User: The target is the competence type IV pilus minor pilin ComGF from Staphylococcus simulans: PLFKSVKTVNKHMDDASLCHYEFFAQDISREIKHIPIDKINVSNRRITLQEDSKQTAYIFSNRKIYKNINSRGNITLIQDISDFKVTKIDDKYLKVEMTLIENEEKYYKVLYL

The starting binder is a nanobody, numbered sequentially like the target: QVQLVETGGGSVQAGDSLTLSCAASERISSDYSVGWYRQVPGKEREPVAALDLFTGFTNYADSVEGRFTISRDNAKNTMYLRMSSLKPEDTAVYYCAAGLLPGYPEDYDYWGQGTQVTVSS

The predicted pose of the binder on its target:
């Protein structure tokens, strides 16, 4: 029998979790908007934005994404993240892939920046 | 497990230069930052310098900016703090630290045991 077993395909996150994701997405979209791609450094654990004397970093660790400015302390932006992958495409933009966990269910999110 | 060992401390006179080394027992992830902190007895550890190993970004405490330089040698798994124009106020135990989350001492993953720097008038 045909059974759709992927729990994240037709399921919605609750409003609070979605709000936290949207806050992260809006925050990084705002910070990155005017930064040239060659001033953006990425790995699967971080996205770092360089402006003159200001460095902003988004760091994936401990199932959370932290925001850090100038290496001076860390603020949690979103938690319950099981996976985080960043790809720089054609030296033009970023593809950010995340897996969010809510009530033991997985939700896959893609953000293009 | 990464072990950090500071060397290069000692006694010098005001105006002298001294270079501290922080050797890591194995290669530190390029996603990490390295920080130098110092502590005077009876006070909290205070930040001195930080280096983002991924981007090369550096950050210094106001009291040492222009006089101290943090750097690295990837081939030797060693980070450095070059201290010039030393003042008696720089007298402290200097610690190196490494981790993915820089800034606050409690967020670093690894710490060294410290090395004494004493600057005489």
């Amino acid at each position: 029998p045909l059974f759709k077993s992927v729990k994240t395909v037709n399921k919605h996150m609750d409003d609070a979790s979605l709000c936290h994701y949207e806050f992260f997405a809006q925050d990084i979209s705002r910070e990155i908007k005017h930064i040239p791609i060659d001033k953006i450094n990425v790995s699967n654990r971080r996205i770092t934005l360089q402006e003159d004397s200001k460095q902003t970093a988004y760091i994936f660790s401990n199932r959370k994404i932290y925001k850090n400015i100038n290496s001076r302390g860390n603020i949690t932006l979103i938690q319950d993240i099981s996976d985080f992958k960043v790809t720089k495409i054609d030296d033009k933009y970023l593809k950010v892939e995340m897996t969010l966990i809510e009530n033991e269910e997985k939700y896959y999110k893609v953000l293009y920046l | 497990q990464v072990q950090l060992v500071e060397t290069g401390g000692g006694s010098v006179q005001a105006g002298d230069s001294l270079t501290l080394s922080c050797a890591a027992s194995e290669r530190i992830s390029s996603d990490y930052s390295v920080g130098w902190y110092r502590q005077v007895p009876g006070k909290e550890r205070e930040p001195v310098a930080a280096l983002d190993l991924f981007t090369g970004f550096t950050n210094y405490a106001d009291s040492v900016e222009g006089r101290f330089t943090i750097s690295r040698d990837n081939a030797k798994n060693t980070m450095y703090l070059r201290m010039s124009s030393l003042k008696p106020e720089d007298t402290a135990v200097y610690y190196c630290a490494a981790g993915l989350l820089p800034g606050y001492p409690e967020d670093y993953d690894y710490w060294g045991q410290g090395t004494q720097v004493t600057v005489s008038s």

Reply: All structures and binding changes described here are computed, not measured.

User: Binder Pro102, in CDR3, rests against target Ser71, and its backbone hydrogen-bonds to target Asn74. Should proline 102 to phenylalanine go into the affinity-maturation round?

Reply: No; it is predicted to undermine binding severely, so the starting design remains the reference. No reliable binding arrangement emerges. Proline's rigid ring may hold this loop in shape.

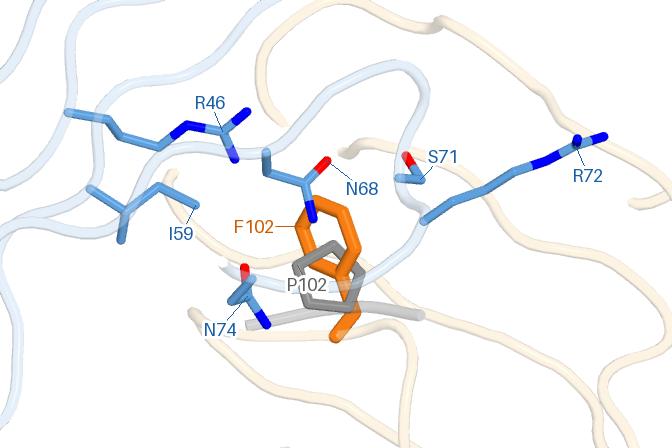
Proline 102 to phenylalanine, old side chain gray and new orange, with target residues including Ser71 and Asn74 in blue. Throughout, dashed lines are the polar contacts of just the one model drawn; the text counts only contacts that most of the models share.

User: Binder Tyr32, in CDR1, grazes target Arg45, while binder Phe54, in CDR2, lies against target Asn41, Val42 and Arg46. Is a mutant combining tyrosine 32 to isoleucine and phenylalanine 54 to tryptophan expected to keep, gain or lose binding?

Reply: It is expected to gain binding and becomes the reference. Ile32 brushes target Arg45 and Arg46, Trp54 contacts target Asn41, and binder Pro102 adds a backbone hydrogen bond to target Asn68. The larger ring may cover the target strand better, but neither edit can be credited alone.

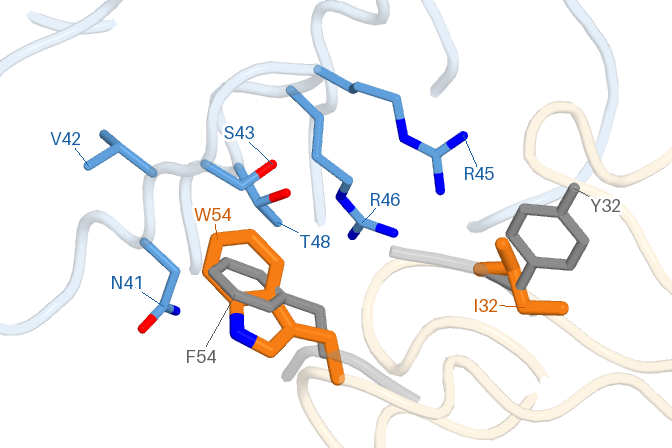
Tyrosine 32 to isoleucine and phenylalanine 54 to tryptophan, with target Asn41, Val42, Arg45 and Arg46.

User: In CDR1, binder Asp31 hydrogen-bonds to target Ser43, salt-bridges to target Arg45, and meets target Arg46 through packing and a backbone hydrogen bond. Is aspartate 31 to glutamate harmful or helpful?

Reply: Helpful, by prediction, and it joins the reference. Glu31 keeps the hydrogen bonds but loses the salt bridge and packing, while binder Tyr104 gains contact with target Asn74. These contacts do not readily explain the improvement.

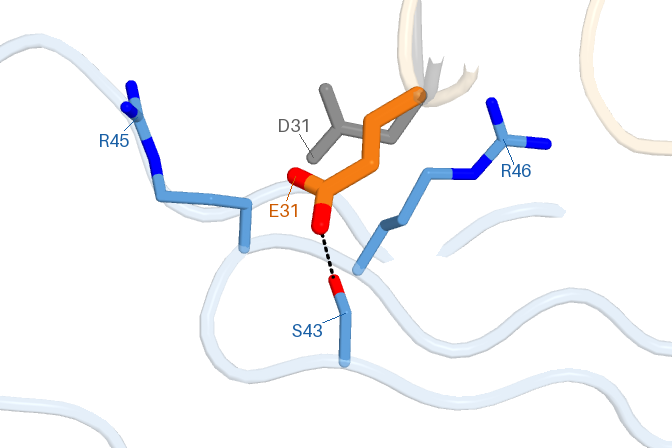
Aspartate 31 to glutamate, with target Ser43, Arg45 and Arg46.

User: Binder Leu101, in CDR3, nestles against target Ile59, Tyr66 and Asn74. Would leucine 101 to lysine be worth keeping?

Reply: No, predicted binding declines sharply, and no convincing complex forms. A charged amine is probably costly to bury against this largely hydrophobic patch.

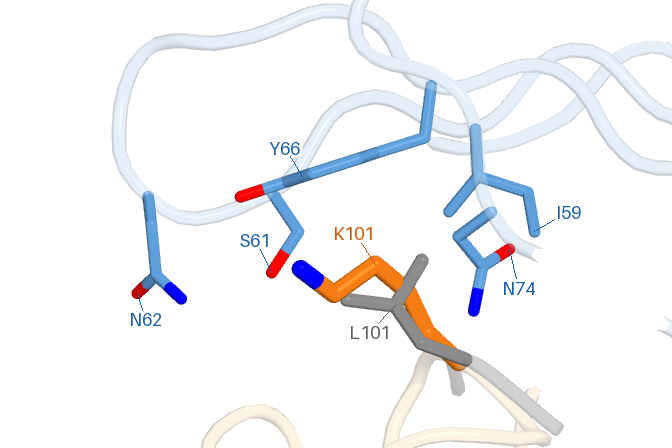
Leucine 101 to lysine, with target Ile59, Tyr66 and Asn74.

User: At that same patch, is leucine 101 to tyrosine tolerated without loss of affinity?

Reply: No, much of the predicted affinity is lost, and the binder's placement is uncertain. Leu101 stays; the patch seems to prefer a compact nonpolar side chain to a long, polar-tipped one.

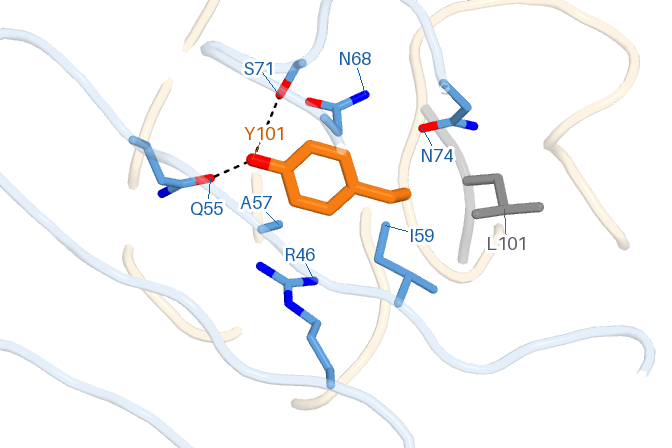
Leucine 101 to tyrosine, with target Ile59, Asn68 and Asn74.

User: Binder Thr55, in CDR2, touches target Thr48 and Gln55, hydrogen-bonding to the latter. Does threonine 55 to aspartate tend to improve or spoil binding?

Reply: It is predicted to spoil it badly, leaving no dependable model of the complex. Aspartate lacks threonine's methyl group and hydroxyl donor, and may bury an unpaired charge.

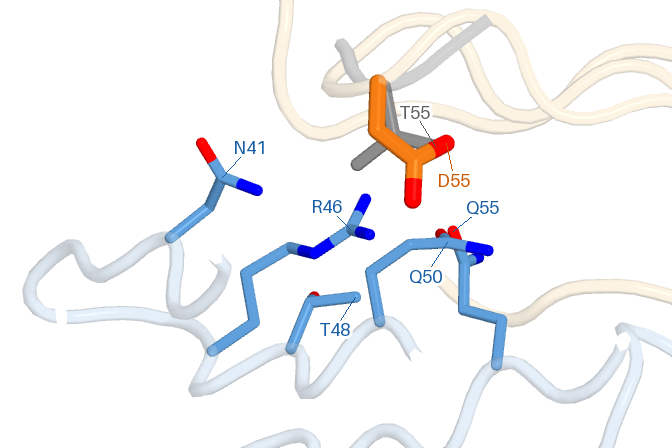
Threonine 55 to aspartate, overlaid on the reference pose, with target Thr48 and Gln55.

User: Binder Pro102 now has backbone hydrogen bonds to target Asn68 and Asn74 and still touches target Ser71. Should proline 102 to tyrosine go forward?

Reply: No; modelled binding is far weaker. Tyr102 keeps those contacts, hydrogen-bonds to target Gln55 and packs against target Asn68. Binder Leu101 gains contact with target Ser61, while binder Tyr104 leaves target Asn74. The added contacts apparently cannot make up for losing proline's constraint on the backbone.

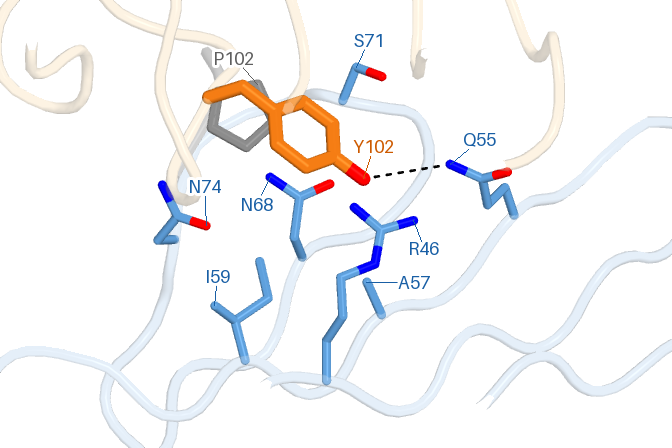
Proline 102 to tyrosine, with target Gln55, Asn68, Ser71 and Asn74.

User: Binder Gly103, in CDR3, only skims target Ser71, Arg72 and Gly73. Is glycine 103 to leucine expected to keep, gain or lose binding?

Reply: It is expected to lose binding heavily, with no credible docking arrangement. This close approach to the target loop may leave no room for a side chain.

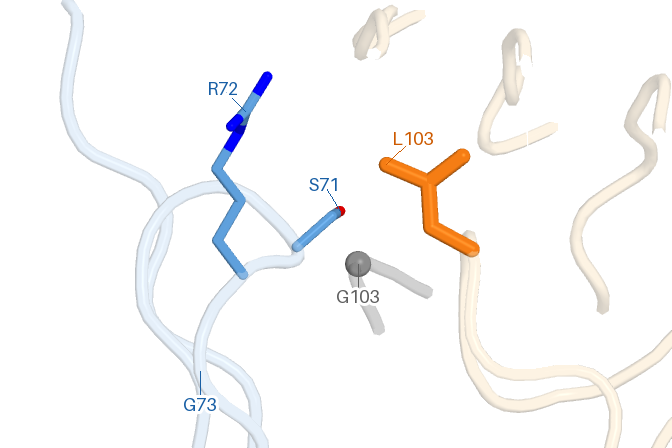
Glycine 103 to leucine, with target Ser71, Arg72 and Gly73.

User: In the present reference, where binder Pro102 meets target Asn68, Ser71 and Asn74, is proline 102 to phenylalanine harmful or helpful?

Reply: Very harmful again in the prediction, although a complex emerges this time. Phe102 keeps the contacts with target Ser71 and Asn74 but loses the bond to target Asn68. Binder Tyr60 adds a backbone hydrogen bond to target Arg72. The loop still appears to need proline.

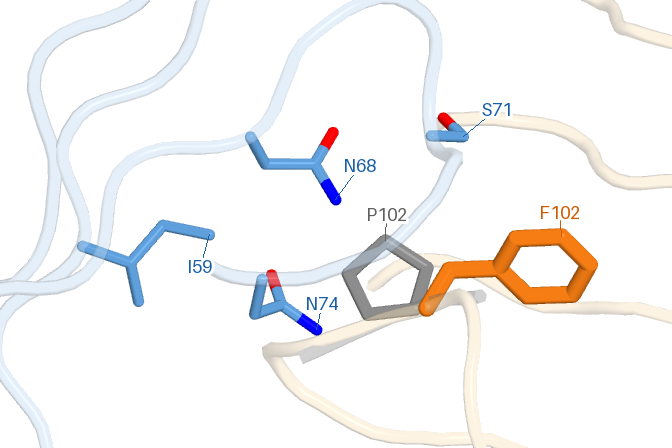
Proline 102 to phenylalanine, with target Ile59, Asn68, Ser71 and Asn74.

User: Binder Trp54 now spreads across target Asn41, Val42, Ser43 and Arg46. If tryptophan 54 to valine were adopted, would it be worth keeping?

Reply: No, computed binding falls steeply. Val54 reaches only target Asn41, and binder Leu100 and Tyr104 lose their packing against target Ile59 and Asn74, respectively. Valine is probably too small for a surface that an aromatic ring can span.

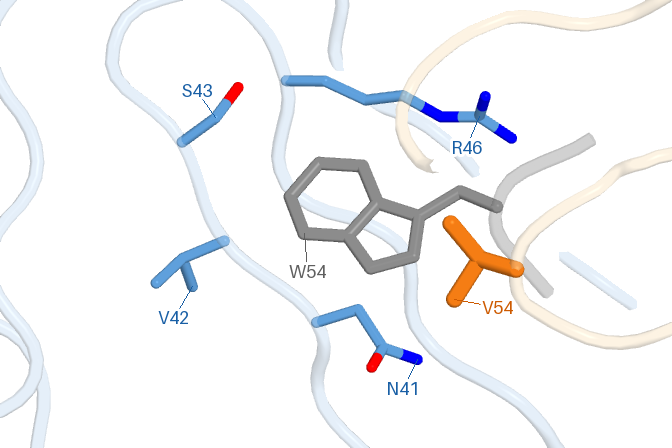
Tryptophan 54 to valine, with target Asn41, Val42, Ser43 and Arg46.

User: In CDR2, binder Phe57 leans on target Gln55 and Asn70, and binder Asn59 hydrogen-bonds to the latter's backbone. Are phenylalanine 57 to glutamine and asparagine 59 to histidine tolerated together?

Reply: No, predicted affinity drops greatly, and the binder finds no well-defined position. Lost aromatic packing, a disrupted hydrogen bond or both could be responsible.

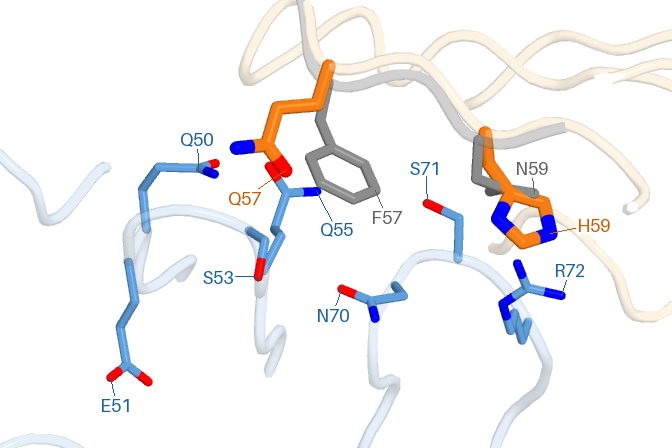
Phenylalanine 57 to glutamine and asparagine 59 to histidine, overlaid on the reference pose, with target Gln55 and Asn70.

User: Binder Phe57 thus stays against target Gln55 and Asn70, while binder Tyr104, in CDR3, covers target Gly73 and Asn74. Does pairing phenylalanine 57 to leucine with tyrosine 104 to phenylalanine improve or spoil binding?

Reply: It is predicted to spoil it severely. Leu57 sits against target Asn70 and Ser71, and Phe104 makes no lasting contact. Binder Asp52 switches its hydrogen bond from target Gln55 to Ser71, and binder Trp54 gains one to target Thr48. Binder Glu31 and Asn59 lose theirs to target Arg46 and Asn70, respectively. This suggests a shifted interface, which either edit could cause.

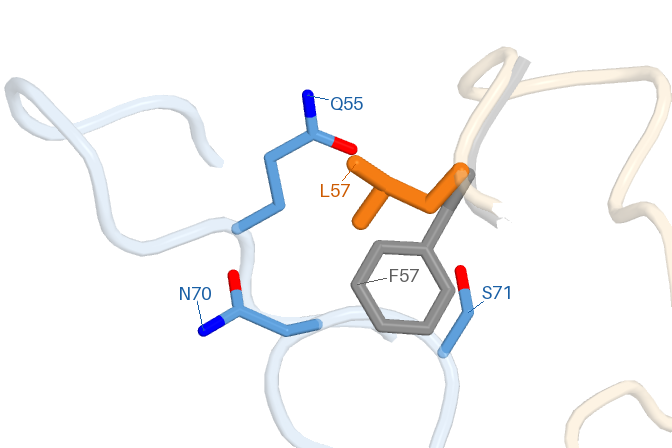
Phenylalanine 57 to leucine, with the reference binder overlaid on the new pose, beside target Gln55, Asn70 and Ser71.

User: Binder Asp107, in CDR3, hydrogen-bonds to target Asn74. Should aspartate 107 to methionine go into the maturation round?

Reply: No; it strongly undermines modelled binding. Met107 trades that bond for packing against target Tyr66. Binder Tyr60 gains a backbone bond to target Arg72, but binder Pro102 loses its bond to target Asn68, and binder Thr55 its packing against target Gln55. Aspartate's polar link may position CDR3 in a way that hydrophobic contact cannot.

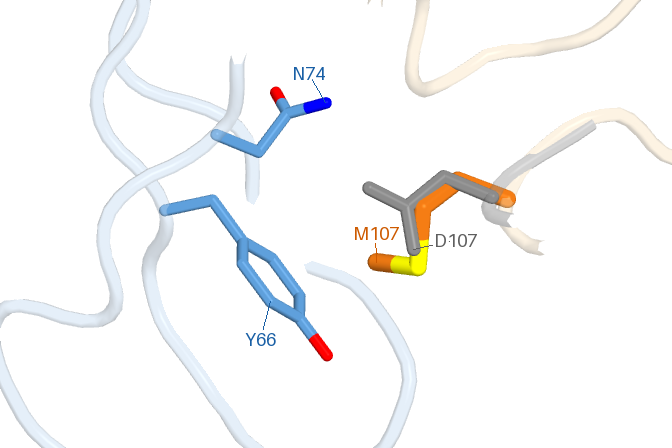
Aspartate 107 to methionine, with target Tyr66 and Asn74.

User: Where binder Gly103 grazes target Ser71, Arg72 and Gly73, is glycine 103 to arginine expected to keep, gain or lose binding?

Reply: A large loss is expected, with no trustworthy complex. As with leucine, the cause may be crowding, or a backbone turn that only glycine adopts easily.

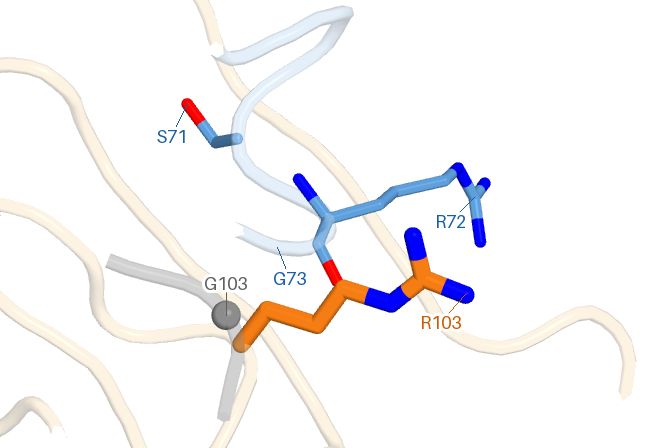
Glycine 103 to arginine, overlaid on the reference pose, with target Ser71, Arg72 and Gly73.

User: Binder Ser29, in CDR1, hydrogen-bonds to target Arg45 in the starting design but has no persistent contact in the reference. Is serine 29 to aspartate harmful or helpful?

Reply: Helpful in the prediction, and this mutant becomes the reference. Asp29 forms a salt bridge with target Arg45. Its negative charge probably holds the arginine more steadily than a neutral hydroxyl does.

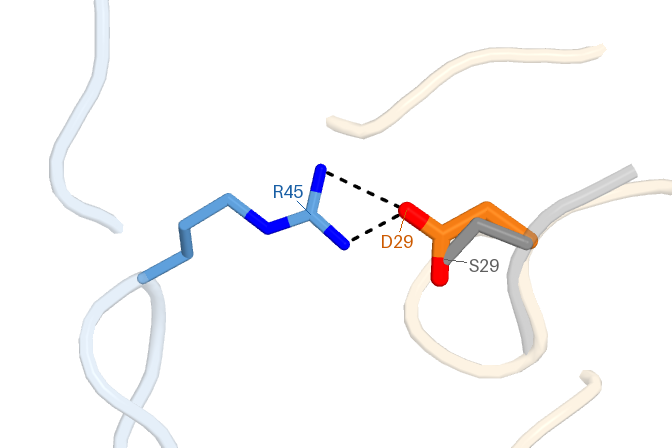
Serine 29 to aspartate, with target Arg45.

User: Binder Pro102 still touches target Ser71 and bonds through its backbone to target Asn68 and Asn74. Would proline 102 to serine be worth keeping?

Reply: No, predicted binding declines, though less drastically than with the aromatic replacements. Ser102 keeps those contacts and adds a backbone-to-backbone hydrogen bond with target Gly73, while binder Tyr104 slips off target Asn74. That even a small residue does worse points to proline's rigidity, with bulk perhaps an extra penalty.

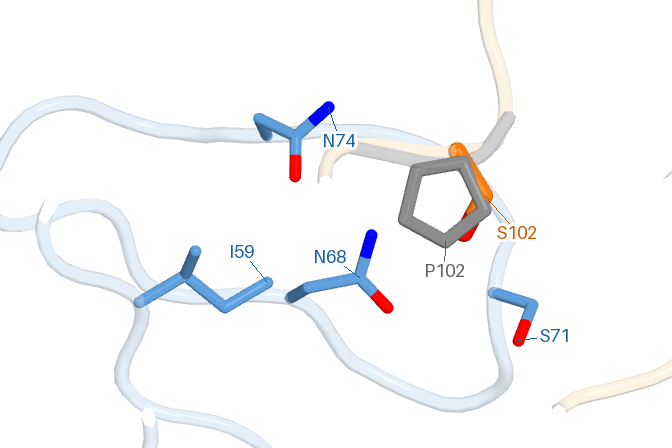
Proline 102 to serine, with target Asn68, Ser71 and Asn74.

User: Which design is best overall?

Reply: The one carrying serine 29 to aspartate, aspartate 31 to glutamate, tyrosine 32 to isoleucine and phenylalanine 54 to tryptophan. It is predicted to bind far better than the start, with a confidently modelled interface.

Its sequence is: QVQLVETGGGSVQAGDSLTLSCAASERIDSEISVGWYRQVPGKEREPVAALDLWTGFTNYADSVEGRFTISRDNAKNTMYLRMSSLKPEDTAVYYCAAGLLPGYPEDYDYWGQGTQVTVSS

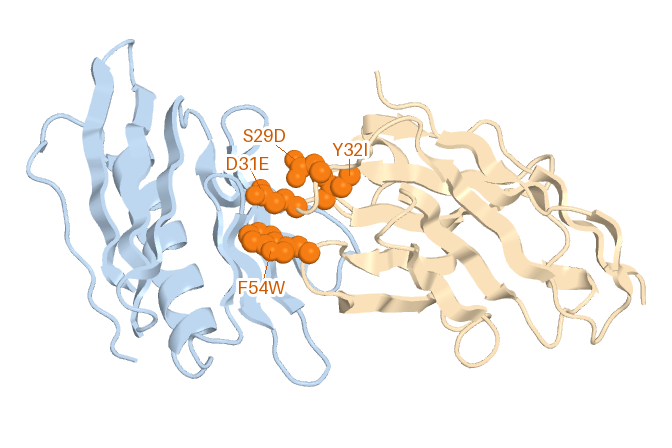
The whole final complex, target pale blue and binder pale orange, with side chains that differ from the start as orange spheres.

User: What does this target want from a binder?

Reply: In CDR1, the predictions favor acidic side chains at binder positions 29 and 31, both salt-bridged to target Arg45 in the final model. Isoleucine at 32 accompanies the gains, but its own contribution is unknown.

In CDR2, they favor a broad aromatic at 54 over target Asn41, Val42, Ser43 and Arg46, and threonine at 55 to hydrogen-bond with target Gln55. Binder Phe57 and Asn59 appear worth retaining beside target Asn70, though that evidence comes from paired edits. Binder Asp52, never edited, salt-bridges to target Arg46.

In CDR3, they favor leucine at 101 against target Ile59 and Tyr66, rigid proline at 102, glycine at 103, and aspartate at 107 bonded to target Asn74, probably with tyrosine kept at 104. They argue against lysine or tyrosine at 101, replacing Pro102, bulk at 103, a small residue at 54, negative charge at 55, and trading the hydrogen bond at 107 for hydrophobic packing.